# Engineering a Minibinder Against a Burkholderiaceae Cupin

The target was a cupin from Burkholderiaceae.

Target sequence, possibly a single domain: MCECPLCNWEASTKIRPVDVKFLVNPEAPDGVQSANLIGNVKKTGFYVARFKLPAHAQQPAHTHPDDRTYTVISGTMYSGVGDKFDPEKLIELPPGSFYNMPKDMPHFSWTRQGEVIMQVTGHGPSGFAYCDPADDPRNKR

Starting binder sequence: GYEYIKESLKELEAKGYQYDADMLLEYIQDPDKINSAIHALKQIAKQISNEEDKKTILEIIKMLQ

This is the structural model for those sequences.
Amino acid sequence: MCECPLCNWEASTKIRPVDVKFLVNPEAPDGVQSANLIGNVKKTGFYVARFKLPAHAQQPAHTHPDDRTYTVISGTMYSGVGDKFDPEKLIELPPGSFYNMPKDMPHFSWTRQGEVIMQVTGHGPSGFAYCDPADDPRNKR
Amino acid sequence: GYEYIKESLKELEAKGYQYDADMLLEYIQDPDKINSAIHALKQIAKQISNEEDKKTILEIIKMLQ
């Protein structure tokens, strides 16, 4: 048994795609589901999560309080930097693509024609801060 | 009240609907997070095809508003 505080993992974690359990995320935009693979996006510490975004979904400009990395697992994501959604600034990111978003950097995205699964890492607690409060789904009744 | 909401959400979760009942219940009890729970319940209702189960979620939403 490891008694060292630096030995944080006791076993390896292996998860096949069919076993990822996507759940409704109360803080995410409409239709977005998420799954924690390592850690938890809502809690202190390193996390790896996946997000399933429906087709035809736009993510309005927002920020995160932590540095994040993004990997496109399936589908094609369109991502841009700025504090207002602008389709002219979107960059096409097919499956396998990687990008990062530094903490507090405004960005937006669009799935266009198909569902997208993203894998995201960061250091929690994470969250969403919308650049325009009217875009925050938590403000809608 | 709350016990009806708790029992209903746990029961529907056990049927395999895609949400975390304990998380939603935590959010429902927090004034700063209750709107997030309502938002999530609306998304859950849209995904349910069984009319009786959908009606249960819509009833819960009404009770929270």

All structures and binding outcomes described here were predicted by a computer model, not measured.

## 1. Lys42→Arg

The first edit put arginine in place of Lys42, a residue in the binder's third helix that hydrogen-bonded to the backbone of target Arg141. Predicted binding improved, and this design became the baseline. Arg42 bonded to the backbone of target Lys140 instead, while binder Met23 and Tyr27 came to rest against the target's own Lys42. Arginine's broad guanidinium group may have reached backbone carbonyls more easily.

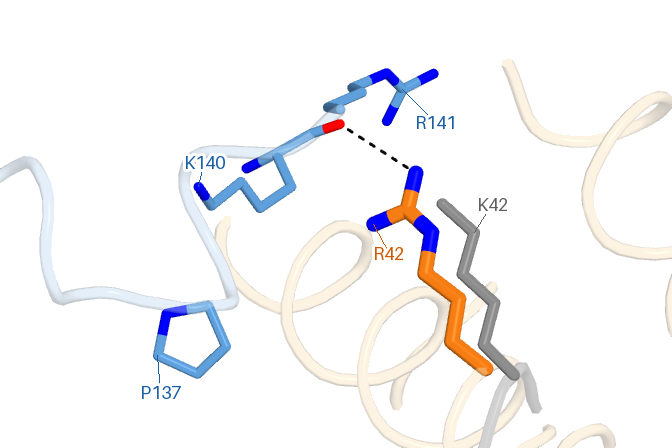
Binder Lys42→Arg near target Pro137, Lys140 and Arg141, with the old side chain gray, the new one orange and target residues blue. The close-ups each come from a single predicted structure, whose polar contacts are dashed; the discussion ignores those that don't recur across predictions.

## 2. Met23→Glu

Binder Met23, in helix 2, lay against target Pro26 and Lys42 before becoming glutamate. The edit was expected to enhance affinity greatly and was kept. Glu23 preserved both contacts and added a salt bridge to target Lys42, although binder Tyr27 stopped leaning on that lysine. Charge pairing probably explained the gain.

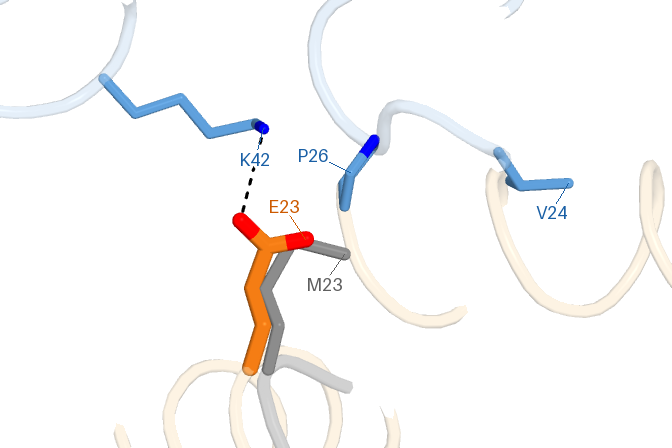
Met23→Glu beside target Val24, Pro26 and Lys42.

## 3. Gln43→Phe

Phenylalanine replaced binder Gln43, which touched target Val24 and Asp30 from helix 3 and hydrogen-bonded to the Gly31 backbone. By the model, this design was far less likely to bind, so the baseline stood. The ring met target Val24 and Gly31 but could not supply the hydrogen bond, and binder His39, Arg42 and Gln47 also lost bonds to the target. Its bulk may have disturbed the surrounding polar network.

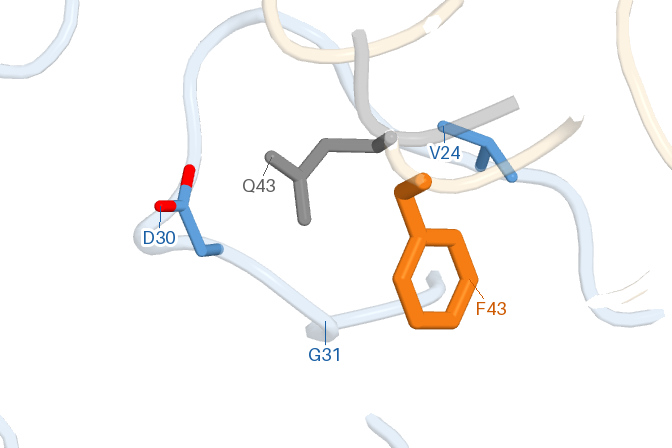
Gln43→Phe with target Val24, Asp30 and Gly31.

## 4. Gln43→His

The same glutamine, with its bond to target Gly31, was next exchanged for histidine. Predicted binding fell sharply, and the edit was discarded. His43 touched target Val24 and Gly31 without making the backbone bond. Since neither a polar nor a nonpolar ring sufficed, the position seemed to need glutamine's flexible amide.

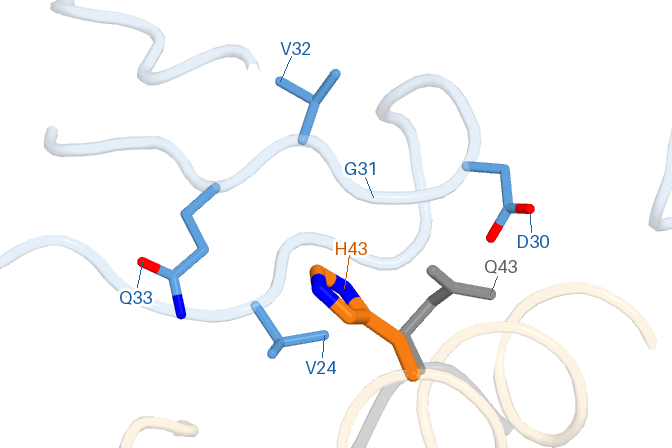
Gln43→His with target Val24 and the stretch from Asp30 to Gln33.

## 5. Ala40→Gly

Ala40, resting on target Pro26 from the binder's third helix, was trimmed to glycine. Predicted binding improved, giving a new baseline. Gly40 only grazed target Val24 and Pro26. Binder His39 gained contact with target Arg138, while binder Gln43 lost contact with target Asp30. Removing the methyl group may have let the helix settle more favorably.

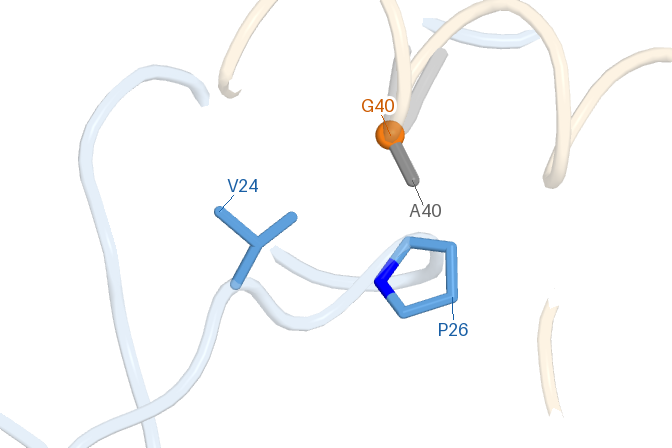
Ala40→Gly opposite target Val24 and Pro26.

## 6. Arg42→Glu

This edit reversed the charge of binder Arg42, which now bonded to the backbones of target Lys140 and Arg141 and lay along the latter. Expected affinity was reduced, and arginine stayed. Glu42 formed a salt bridge with target Arg141 but lost the backbone bonds. Donating hydrogen bonds, as lysine and arginine can, apparently mattered more here than complementing the target's charge.

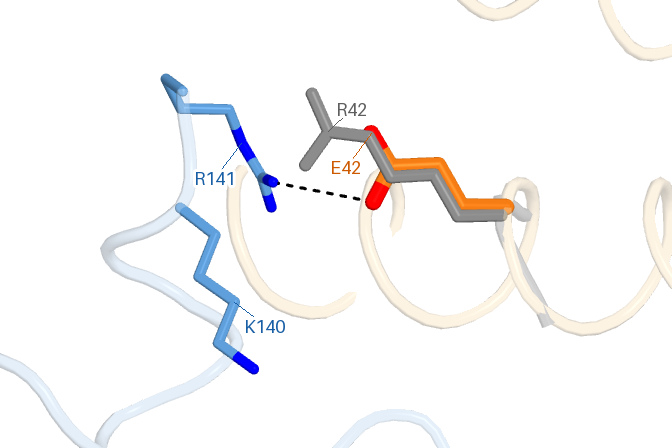
Arg42→Glu near target Lys140 and Arg141.

## 7. Asp20→Ser

Serine replaced Asp20, a binder loop residue that merely brushed target Leu23. Predicted binding was essentially unchanged, and the baseline was retained. Ser20 made the same marginal contact, suggesting that neither side chain contributed much.

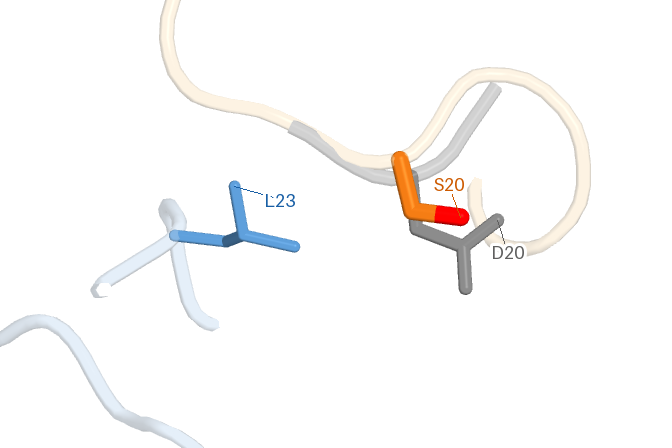
Asp20→Ser beside target Leu23.

## 8. Glu23→Val

Binder Glu23, which touched target Pro26 and formed a salt bridge with target Lys42, was changed to valine. The model rated this design less likely to bind, and it was set aside. Val23 made no lasting contact with the target. Together with the methionine comparison, this suggested that the position benefited from both length and negative charge.

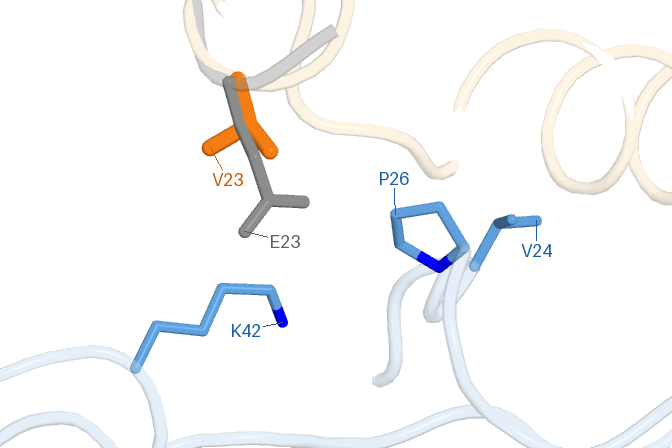
Glu23→Val with target Val24, Pro26 and Lys42.

## 9. Ala37→Tyr

Tyrosine was introduced at binder Ala37, a helix 3 residue with no consistent target contact. The result was a large reduction in predicted binding, so alanine remained. Tyr37 did not engage the target either, and binder Gln47 lost its hydrogen bond to target Gln33. The contacts did not explain so large an effect; the ring may have crowded the binder's own fold.

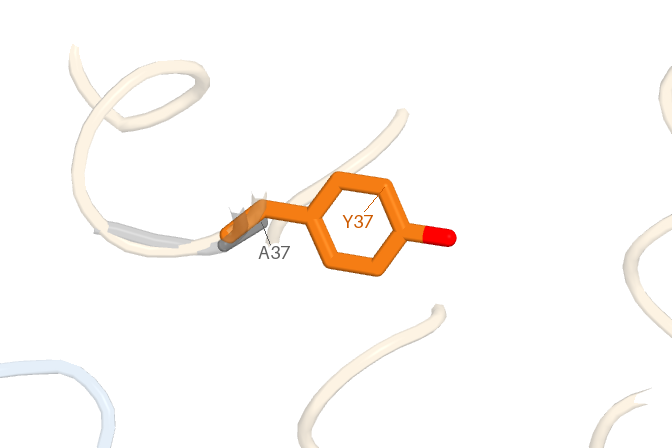
Ala37→Tyr, with no target residue near enough to show.

## 10. Tyr19→Phe

Binder Tyr19, a loop residue in faint contact with target Leu23 and Val24, became phenylalanine. Expected affinity stayed about level, and the edit was not adopted. Phe19 skimmed the same residues, so the hydroxyl appeared dispensable. The bond from binder Gln47 to target Gln33 disappeared here too, implying that it mattered little.

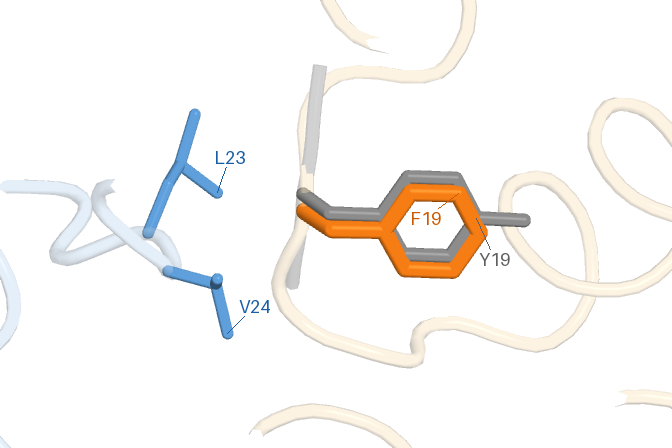
Tyr19→Phe next to target Leu23 and Val24.

## 11. Lys10→Tyr

In the binder's first helix, tyrosine replaced Lys10, which had no regular partner on the target. By the model, the design was about as likely to bind as the baseline, which stood. Tyr10 likewise stayed off the interface, probably explaining the neutral result, although binder Arg42 no longer lay along target Arg141.

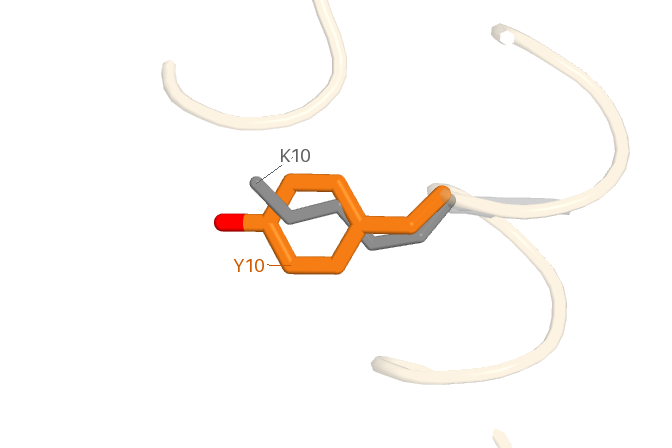
Lys10→Tyr, with no target residue close enough to draw.

## 12. Lys33→Glu

Lys33, in a binder loop and without persistent target contact, was switched to glutamate. No appreciable change in predicted binding followed, and lysine was retained. Glu33 sat near the similarly charged target Glu27, and contacts from binder Ser36 to target Pro26 and from binder Arg42 to target Arg141 lapsed. Any repulsion was presumably weak.

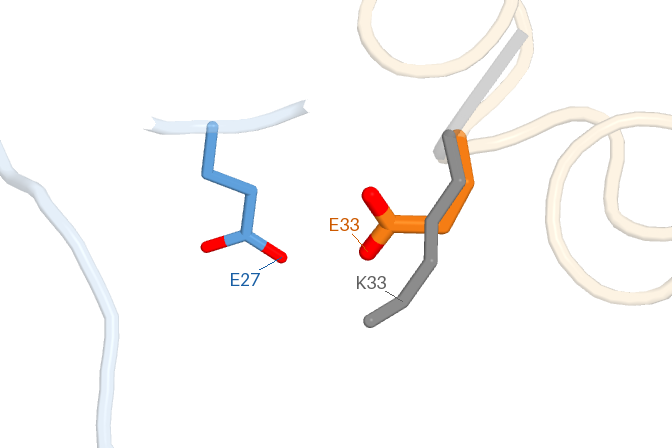
Lys33→Glu near target Glu27.

## 13. His39→Tyr

Tyrosine took the place of binder His39, which nestled among target Pro26, Asp30, Pro137 and Arg138 and hydrogen-bonded from helix 3 to the target's Ala28 backbone. The edit was expected to reduce affinity greatly and was dropped. Tyr39 bonded to the backbones of target Ala28, Pro29 and Asp30 but no longer packed against Asp30, and binder Asn35 lost contact with target Arg138. The larger ring may have fitted poorly despite its extra hydrogen bonds.

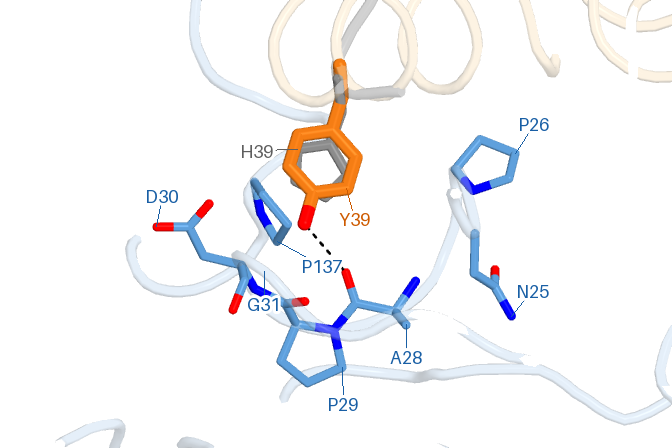
His39→Tyr among target residues including Pro26, Ala28, Pro29, Asp30 and Pro137.

## 14. Ile44→Val and Ala45→Leu

This design combined two edits in the binder's third helix. Ile44, which touched target Val24, became valine, and Ala45, which had no stable target contact, became leucine. Predicted binding improved, and both edits entered the baseline. Val44 still met target Val24, now joined by binder Tyr19, while Leu45 stayed off the interface. Binder Lys46 lost a salt bridge to target Asp30, and binder Gln47 its bond to target Gln33. Closer packing around Val24 or within the binder may have helped, but neither edit could be credited alone.

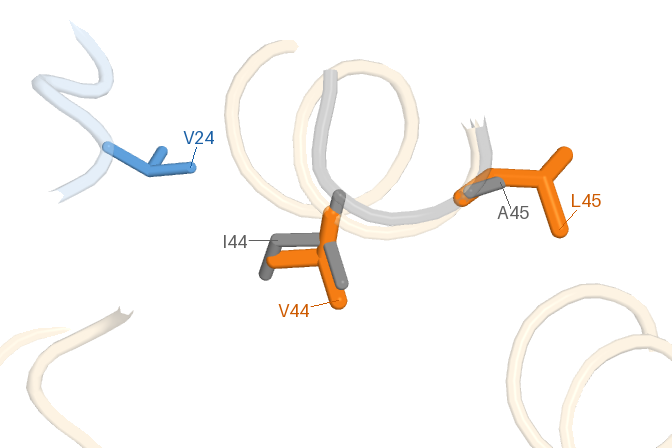
Ile44→Val and Ala45→Leu with target Val24.

## 15. Tyr27→Ser

Binder Tyr27, in helix 2, covered target Pro26 and Glu27 and hydrogen-bonded to the latter. Shortening it to serine reduced predicted binding, so tyrosine was kept. Ser27 had no sustained target contact. Binder Glu26 also lost its salt bridge to target Lys43, though binder Lys46 regained its bridge to target Asp30. Serine was probably too short to replace either the ring's surface or its distant hydroxyl.

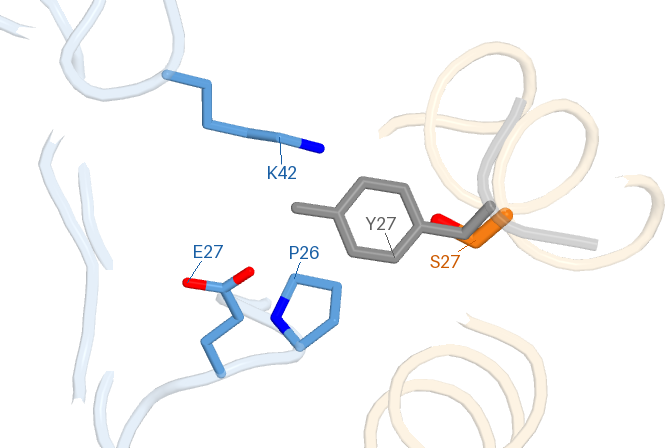
Tyr27→Ser beside target Pro26, Glu27 and Lys42.

## 16. His39→Asn

Asparagine replaced binder His39, which bonded to target Ala28 and touched target Pro26, Asp30, Pro137 and Arg138. Binding became less likely by the model, and the baseline held. Asn39 bonded to the target's Pro26 backbone and packed only against Pro137, while binder Glu23 lost contact with Pro26. With both larger and smaller replacements disfavored, histidine seemed well sized for this site.

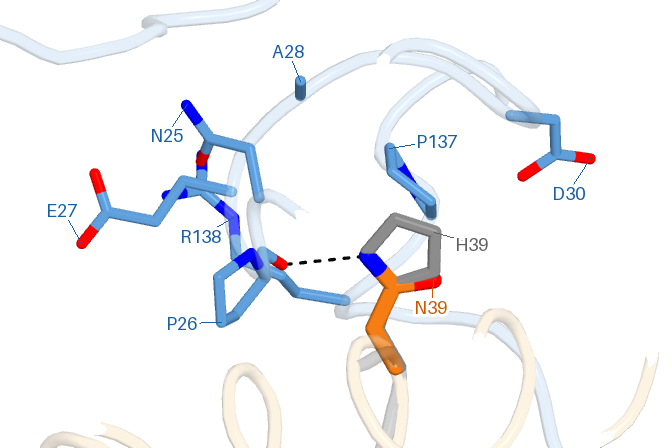
His39→Asn among target residues including Pro26, Ala28, Asp30, Pro137 and Arg138.

## The final design and the target's preferences

Design 14 was the best overall, carrying Met23→Glu, Ala40→Gly, Lys42→Arg, Ile44→Val and Ala45→Leu. Its predicted binding was greatly improved over the start, and its interface was modelled with confidence.

Final binder sequence: GYEYIKESLKELEAKGYQYDADELLEYIQDPDKINSAIHGLRQVLKQISNEEDKKTILEIIKMLQ

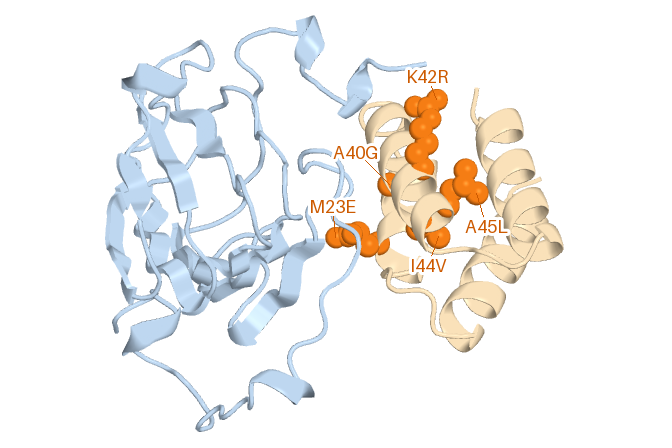
The final complex, with the target pale blue, the binder pale orange and side chains that differ from the start as orange spheres.

The predictions favored a binder that followed the target's loop from Val24 to Gly31 while also reaching its Pro137 to Arg141 segment. On binder helix 2, they favored an acidic side chain at position 23 long enough to pair with target Lys42, and tyrosine at 27 over target Pro26 and Glu27. On helix 3, they favored histidine at 39 to span both target segments, glycine at 40, a long hydrogen-bond donor such as arginine at 42, and glutamine at 43 to reach the target's Gly31 backbone. The nonpolar Val44 and Leu45 were favored as a pair.

Other binder residues completed the modelled interface. Gln18 made a backbone-to-backbone bond with target Val24, and Tyr19 lay against that same residue. Glu26 paired with target Lys43, while Asn35 and Ser36 touched target Arg138.

The predictions argued against rings at binder position 43, a bulky residue at 37, negative charge at 42, short side chains at 23 or 27, and either enlarging or shrinking His39. A new salt bridge or hydrogen bond did not ensure better predicted binding when it displaced contacts that already fitted the target.